Q: The target is a HEAT repeat-containing protein from Jatrophihabitans, possibly just one domain of it. Its sequence is: MSLTLPVSATSELVRFLLDRLDEDDDELRHLARDETRGAAPKERERGLRSADRLRAEIIAKRHVIGDLQQLLILRDLPSEKTVRDAATQALRALAAPYAEHRQYRTEWRAPKRR

The starting design is a 74-residue minibinder: SWIDMFIDLAKFLAKKEPGSKALQILLRFFIRLAKTSRLSDEQRSELKKIVDSFDDKDPTKDLVKELKEALKKR

Predicted structure:
Amino acid sequence: MSLTLPVSATSELVRFLLDRLDEDDDELRHLARDETRGAAPKERERGLRSADRLRAEIIAKRHVIGDLQQLLILRDLPSEKTVRDAATQALRALAAPYAEHRQYRTEWRAPKRR
Amino acid sequence: SWIDMFIDLAKFLAKKEPGSKALQILLRFFIRLAKTSRLSDEQRSELKKIVDSFDDKDPTKDLVKELKEALKKR
Repeated sequence: MSLTLPVSATSELVRFLLDRLDEDDDELRHLARDETRGAAPKERERGLRSADRLRAEIIAKRHVIGDLQQLLILRDLPSEKTVRDAATQALRALAAPYAEHRQYRTEWRAPKRR
Repeated sequence: SWIDMFIDLAKFLAKKEPGSKALQILLRFFIRLAKTSRLSDEQRSELKKIVDSFDDKDPTKDLVKELKEALKKR
């Protein structure tokens, strides 16, 4: 099982992940709004803090994907393959929660080690 | 975790390619995670070991110093 993917397949994986994060972000905004509607002030504040935290996690994941893309475009490095393999494996791990999505592709599945 | 894999990559690059662009990207990545409290205690400990093993070499010197400071905050 290869730890690396072709450049075009890696681009598709990144697009898939960003689309899934956009959907998660949108769903989170709807859920946070529904949970705080009509709630007492204390419960409302708690719900808004929870939503903010979860949204911050999505933002952090987007930053991580950006960093991974930077690693994937590096060229002319002695350890280029090792860096690319690590970045690709991280992308595969980030995609694992979405493995049941109809657009998920089986070649993105991480090699079985766990 | 995938963060643990990147910690291992940073250890490798610190020895094999000190000052590399890949190492600089990883150090900035870890600074961001440390400042936003997204690192476990185990991950912070491993990163402290890495930064303590660095020579003061340009261009990573400032990034190493910044990461050390970010790791002191919890």

Where do they meet?

A: On a largely helical target surface. The binder's first helix covers a hydrophobic patch including the target's Leu68, Val83, Ala86 and Ala90, and its second runs along the target's His63 to Leu74. The loop between them meets the target's Pro78 and Ser79. All structures and binding effects here are computed predictions, not measurements. Each trial alters the parent sequence, the best design so far.

Q: The first trial is phenylalanine 6 to tyrosine. Phe6, in the binder's first helix, rests against the target's Leu68, Leu71, Ala86, Ala87 and Ala90. Is predicted binding up, down or flat?

A: Down, so Phe6 stays. Tyrosine keeps the same neighbours, but its hydroxyl probably finds no good partner among these nonpolar side chains.

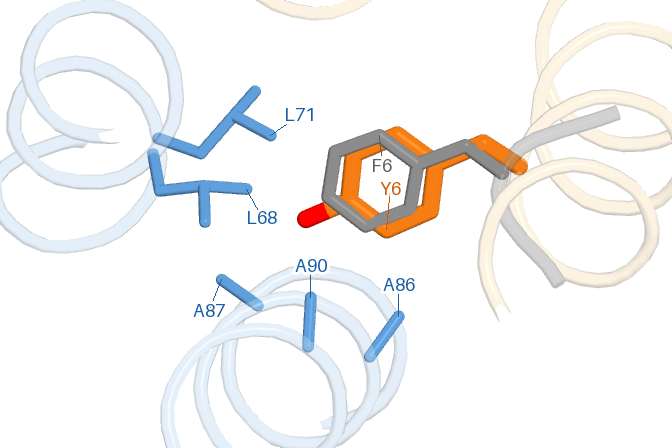
Phenylalanine 6 to tyrosine beside the target's Leu68, Leu71 and Ala90, with the old side chain gray, the new one orange and target residues blue. In every panel, a dashed line is a polar contact in that particular model; some don't hold up in repeat predictions, and the text doesn't count them.

Q: Arg32, in the binder's second helix, touches the target's His63 and forms a salt bridge with Asp67. Tag the prediction for arginine 32 to lysine: better, worse or tie.

A: Worse, and Arg32 remains. Lysine keeps the salt bridge but loses His63, suggesting that charge alone is not what this position supplies.

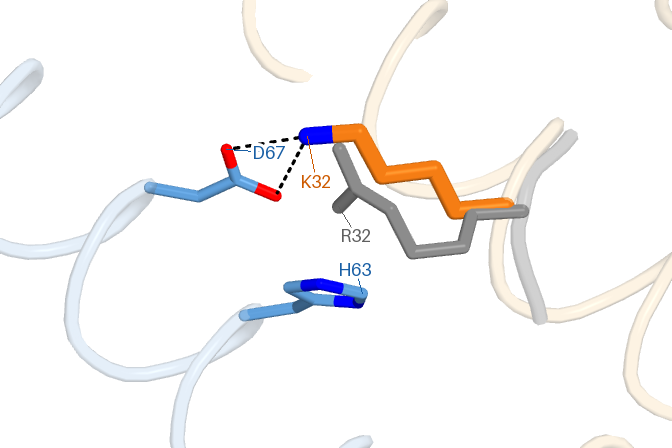
Arginine 32 to lysine, with the target's His63 and Asp67.

Q: Lys21, early in that helix, lies against the target's Leu74. Is lysine 21 to threonine a predicted upgrade or downgrade?

A: A large downgrade, so Lys21 stays. The binder can no longer be placed reliably, which leaves the cause uncertain. Threonine may be too short to cover Leu74, or may unsettle the helix.

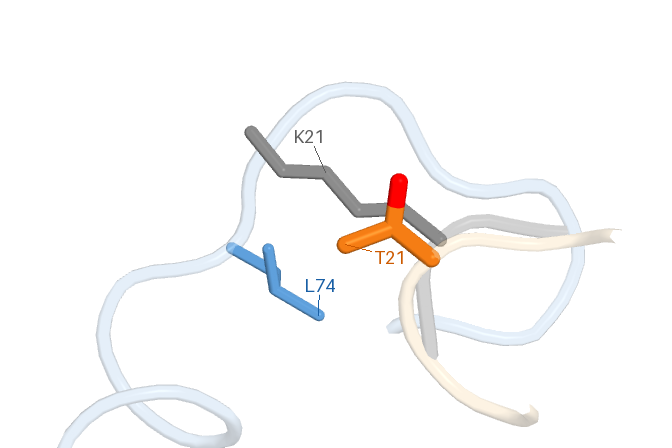
Lysine 21 to threonine, with the target's Leu74.

Q: The binder's loop residue Arg38 only grazes the target's Glu57 and Ala60. Does arginine 38 to isoleucine make it less effective at binding, as modelled?

A: Yes, less effective, and the mutation is dropped. Isoleucine reaches the target's Lys61, but its rigid, branched shape may suit this loop poorly.

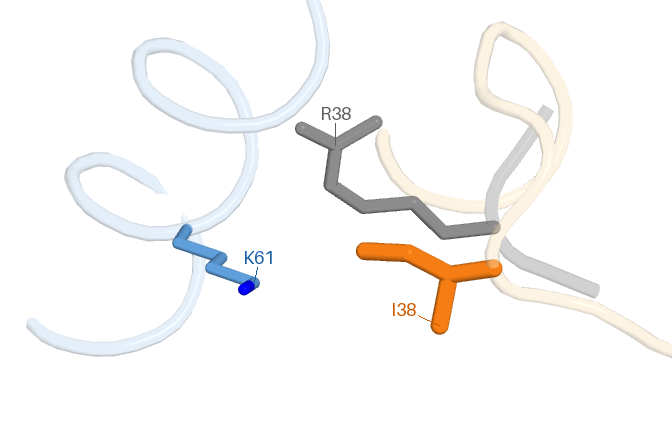
Arginine 38 to isoleucine near the target's Lys61, with the old binder laid onto the new pose.

Q: This trial combines phenylalanine 6 to isoleucine, in the hydrophobic patch, with glutamate 17 to glutamine. The binder's Glu17 touches the target's Pro78 and hydrogen-bonds to the side chain and backbone of Ser79. How does predicted affinity compare with the parent sequence?

A: It falls short, and neither is kept. Ile6 retains only the target's Leu68 and Ala90, while Gln17 trades the Ser79 bonds for one to Pro78's backbone. Either mutation could be responsible.

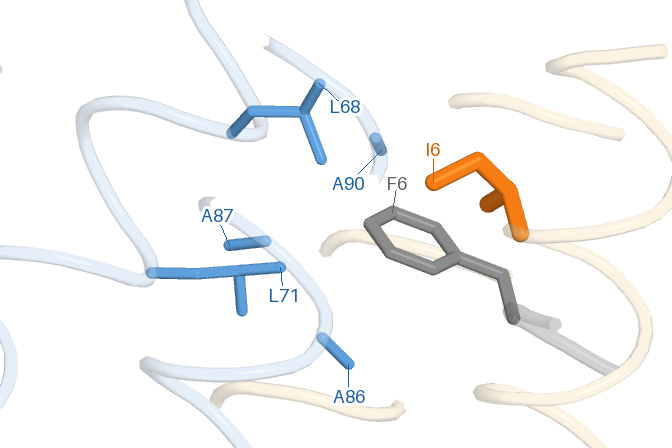
Phenylalanine 6 to isoleucine, with the target's Leu68, Leu71 and Ala90.

Q: Summarise the predicted consequence of phenylalanine 6 to leucine, replacing the ring that spans the target's Leu68, Leu71 and neighbouring alanines.

A: Enhanced binding, and Leu6 enters the parent sequence. It touches just the target's Leu68 and Ala86, while the binder's Leu9 gains Thr82 and Ala86, and its Met5 loses Ala86. A smaller hydrophobic side chain may let the helix settle more comfortably.

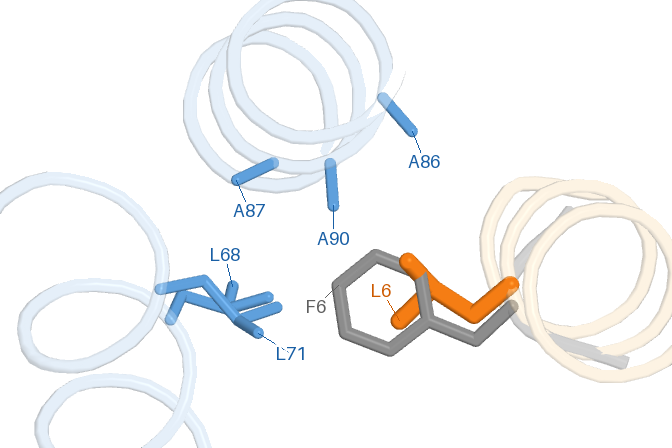
Phenylalanine 6 to leucine, with the target's Leu68, Leu71 and Ala86.

Q: Thr36, in the binder's second helix, has no stable target contact. After threonine 36 to alanine, is predicted binding up, down or flat?

A: Flat, so Thr36 stays. Alanine makes no lasting contact either, which probably explains the tie.

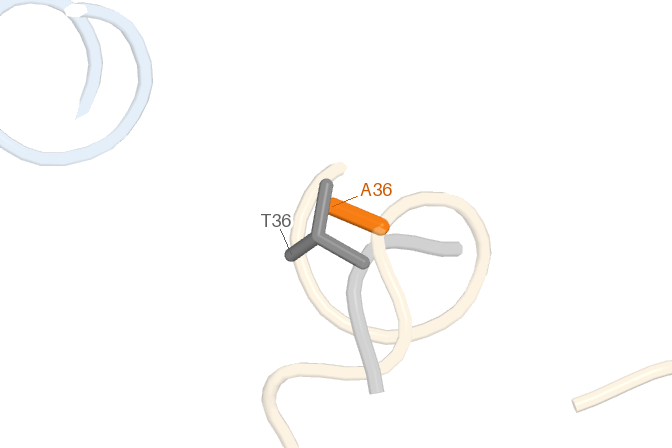
Threonine 36 to alanine, with no target residue close enough to draw.

Q: In the current parent sequence, Arg38 forms a salt bridge with the target's Glu57. Which tag does the prediction give arginine 38 to methionine: better, worse or tie?

A: Tie, and Arg38 remains. Methionine lies against Glu57, so flexible packing may compensate for the lost charge pair. The binder's Trp2 and Leu6 also lose the target's Ala93 and Ala86, respectively.

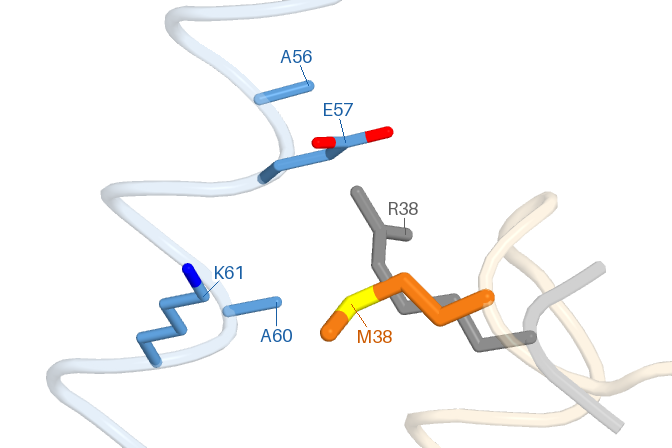
Arginine 38 to methionine, with the target's Glu57, Ala60 and Lys61.

Q: Trp2, at the start of the binder's first helix, covers the target's Val64, Ala90, Ala93 and Leu94. Is tryptophan 2 to tyrosine an expected upgrade or downgrade?

A: An upgrade, and Tyr2 is carried forward. It keeps those neighbours except Ala93, and the binder's Glu17 gains packing against the target's Ser79. The smaller ring may fit more easily, though the contacts don't establish why.

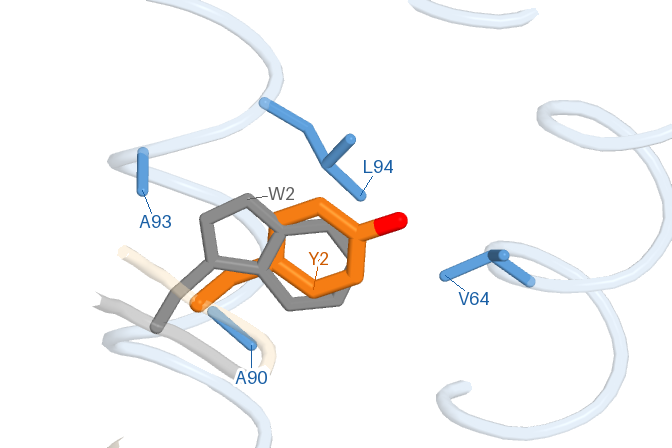
Tryptophan 2 to tyrosine, with the target's Val64, Ala90, Ala93 and Leu94.

Q: Take phenylalanine 29 to isoleucine with leucine 47 to alanine. Phe29, in the binder's second helix, meets the target's Val64 and Asp67; Leu47, in its third, has no regular target partner. Is the pair predicted to make binding less effective?

A: No, about equally effective, and neither is kept. Ile29 holds the same partners and Ala47 has none. The binder's Arg32 and Thr36 gain the target's Ala60, while its Tyr2 loses Val64 and its Ile25 loses Leu74. These shifts may cancel out.

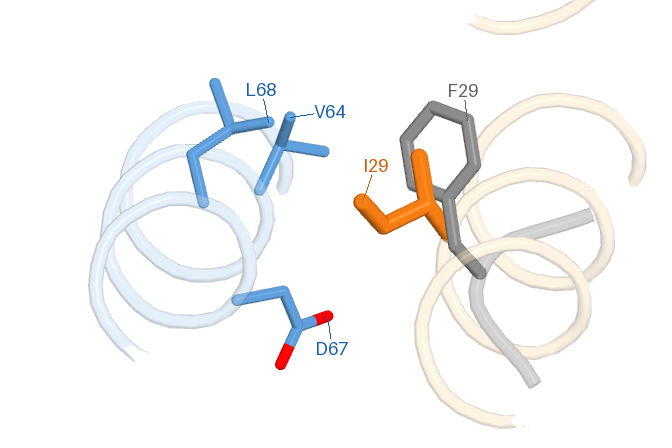
Phenylalanine 29 to isoleucine, with the target's Val64, Asp67 and Leu68.

Q: Met5, in the binder's first helix, touches the target's Gln89. How does methionine 5 to isoleucine compare with the parent sequence in predicted affinity?

A: It matches closely, so Met5 stays. Isoleucine adds the target's Ala86, but the binder's Phe29 loses Asp67. Either hydrophobic side chain seems adequate.

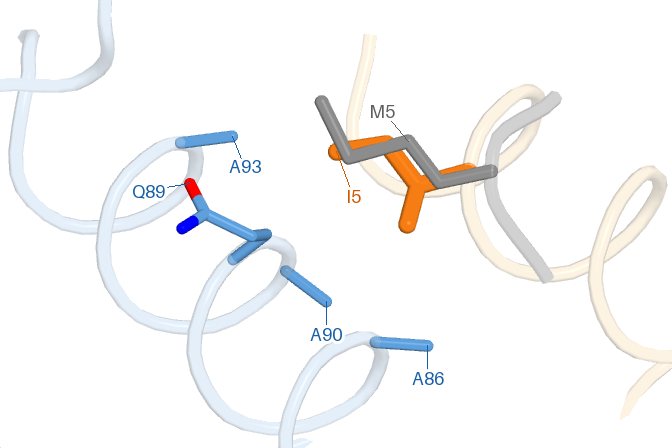
Methionine 5 to isoleucine, with the target's Ala86 and Gln89.

Q: Asp58, in the binder's fourth helix, makes no consistent target contact. What is the computed consequence of aspartate 58 to glutamine?

A: Essentially unaltered binding, and Asp58 remains. Glutamine also stays clear of the target, so this charge probably matters little.

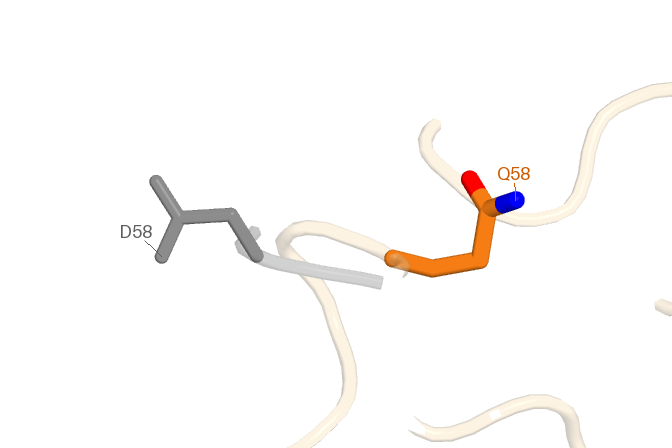
Aspartate 58 to glutamine, with no target residue near enough to show.

Q: This trial pairs phenylalanine 29 to isoleucine with arginine 38 to methionine. The binder's Phe29 meets the target's Val64 and Asp67, while its Arg38 bridges to Glu57 and touches Ala60. Predicted binding: up, down or flat?

A: Up, and both join the parent sequence. Ile29 keeps its partners, and Met38 lies along the target's Glu57 and Lys61. The binder's Arg32 and Thr36 gain Ala60 and its Met5 gains Ala93, although Tyr2 loses Val64 and Arg32 loses its salt bridge. Closer packing may outweigh the lost charge pairs. Each mutation appeared earlier in a tie, in a different context, so neither earns the credit alone.

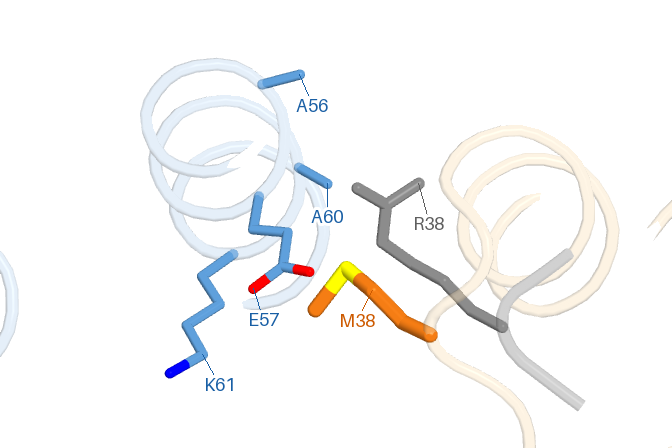
Arginine 38 to methionine, with the target's Glu57, Ala60 and Lys61.

Q: The binder's Arg32 now rests against the target's Ala60 and His63. Tag the modelled result of arginine 32 to valine: better, worse or tie.

A: Tie, so Arg32 stays. Valine keeps both contacts without any charge. Since lysine lost His63 and fared worse, packing there may matter more than a salt bridge.

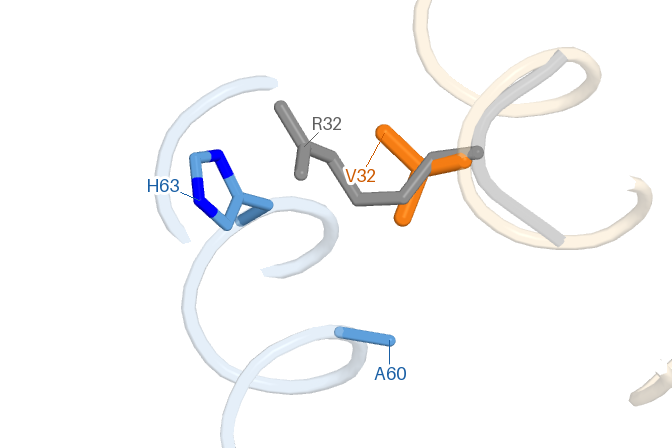
Arginine 32 to valine, with the target's Ala60 and His63.

Q: Leu9, in the binder's first helix, covers the target's Thr82, Val83 and Ala86. Is leucine 9 to methionine a predicted upgrade or downgrade?

A: Neither; a sideways move, and Leu9 remains. Methionine loses Thr82 but still covers Val83 and Ala86, which appears sufficient.

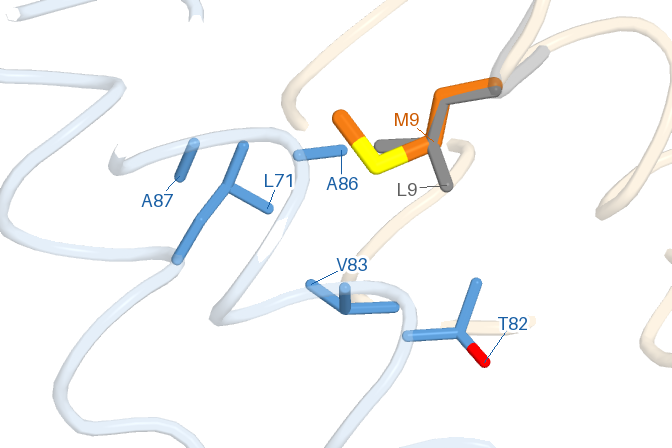
Leucine 9 to methionine, with the target's Thr82, Val83 and Ala86.

Q: The binder's Leu6 now sits against the target's Leu68 and Ala90. Does leucine 6 to lysine render it less effective at binding in the prediction?

A: Yes, far less effective, so Leu6 stays. Lysine keeps both neighbours and hydrogen-bonds to the backbone of the target's Ala86, and the binder's Arg32 regains its salt bridge. Those bonds probably cannot repay the cost of burying a charge in a hydrophobic patch. The binder's Met5, Leu9 and Arg32 also lose some packing.

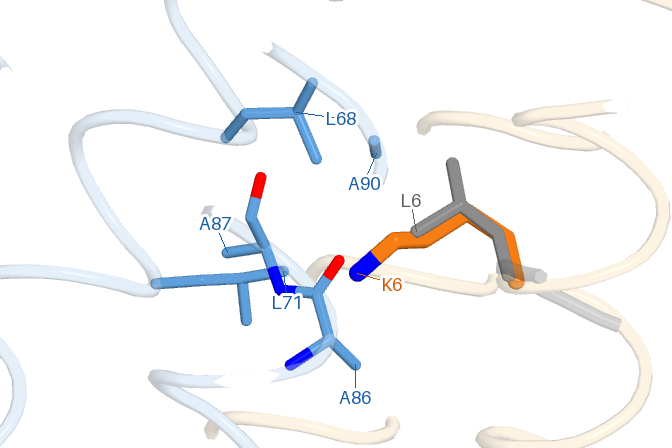
Leucine 6 to lysine, with the target's Leu68, Ala86 and Ala90.

Q: Ile25, in the binder's second helix, touches the target's Asp67, Gln70 and Leu71. How does expected affinity after isoleucine 25 to threonine compare with the parent sequence?

A: It is a close match, and Ile25 remains. Threonine gives up Gln70 but keeps Asp67 and Leu71. These partly polar surroundings may accommodate its hydroxyl.

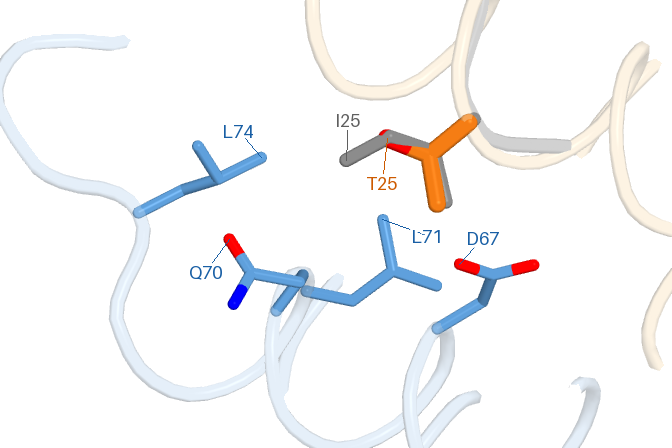
Isoleucine 25 to threonine, with the target's Asp67, Gln70 and Leu71.

Q: The binder's Glu17 still touches the target's Pro78 and hydrogen-bonds to Ser79. Summarise the predicted effect of glutamate 17 to aspartate.

A: Binding is about unchanged, so Glu17 stays. The shorter aspartate touches only Pro78. The Ser79 bonds therefore seem dispensable, perhaps because water can replace them, and their loss need not explain the earlier setback involving glutamine.

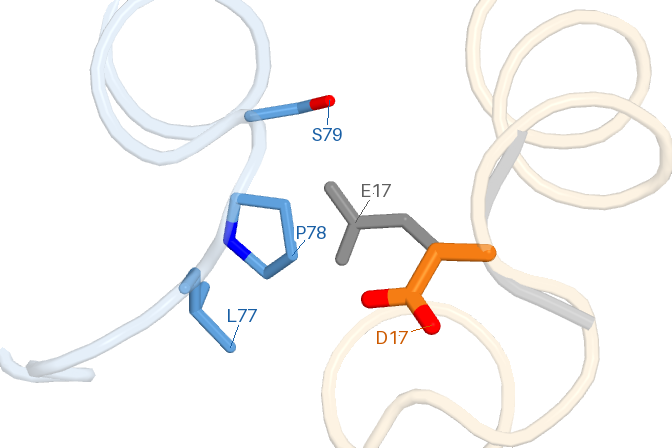
Glutamate 17 to aspartate, with the target's Pro78 and Ser79.

Q: Consider leucine 6 to valine, where the binder meets the target's Leu68 and Ala90. Is computed binding up, down or flat?

A: Flat, and Leu6 remains. Valine only brushes those residues, while the binder's Tyr2 regains the target's Val64, possibly compensating. Being nonpolar and modest in size seems more important here than filling the space.

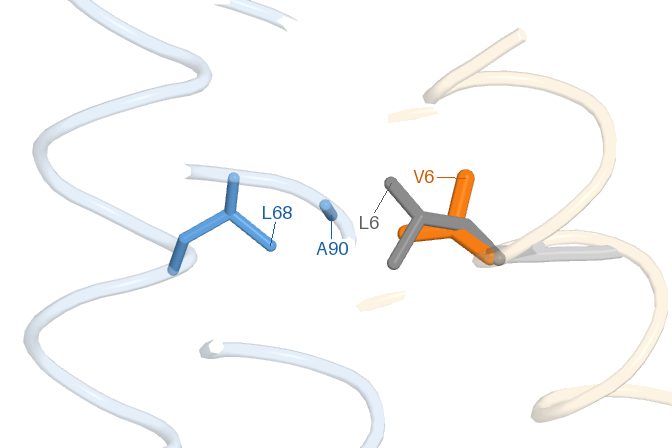
Leucine 6 to valine, with the target's Leu68 and Ala90.

Q: Which design comes out best overall?

A: The one carrying tryptophan 2 to tyrosine, phenylalanine 6 to leucine, phenylalanine 29 to isoleucine and arginine 38 to methionine. It is predicted to bind far better than the starting design, with a confidently modelled interface.

Its sequence is: SYIDMLIDLAKFLAKKEPGSKALQILLRIFIRLAKTSMLSDEQRSELKKIVDSFDDKDPTKDLVKELKEALKKR

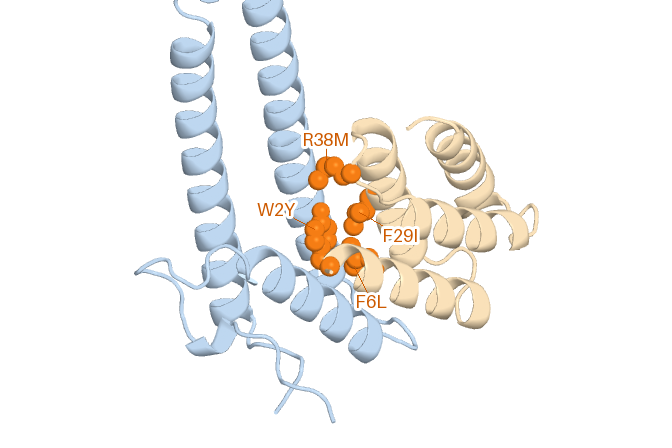
The whole final complex, with the target pale blue, the binder pale orange and side chains that differ from the start as orange spheres.

Q: What does this target want from a binder?

A: The predictions favor moderately sized hydrophobic side chains along the binder's first helix. Position 6, facing the target's Leu68 and Ala90, takes leucine or valine, with phenylalanine less favorable. Position 2 prefers tyrosine to tryptophan over the target's Ala90 and Leu94. Position 5 accepts methionine or isoleucine, and position 9 leucine or methionine.

Along the second helix and following loop, they favor keeping the binder's Lys21 against the target's Leu74, and combining Ile29, against Val64 and Asp67, with Met38, against Glu57 and Lys61. Position 32 seems to need contact with the target's His63 more than a charge. Position 25 tolerates threonine, and position 17, between the first two helices, either acidic residue.

The predictions argue most strongly against lysine at binder position 6 and threonine at 21, and also against tyrosine at 6, lysine at 32 and isoleucine at 38. Overall, they favor comfortable nonpolar packing over extra bulk, salt bridges or hydrogen bonds.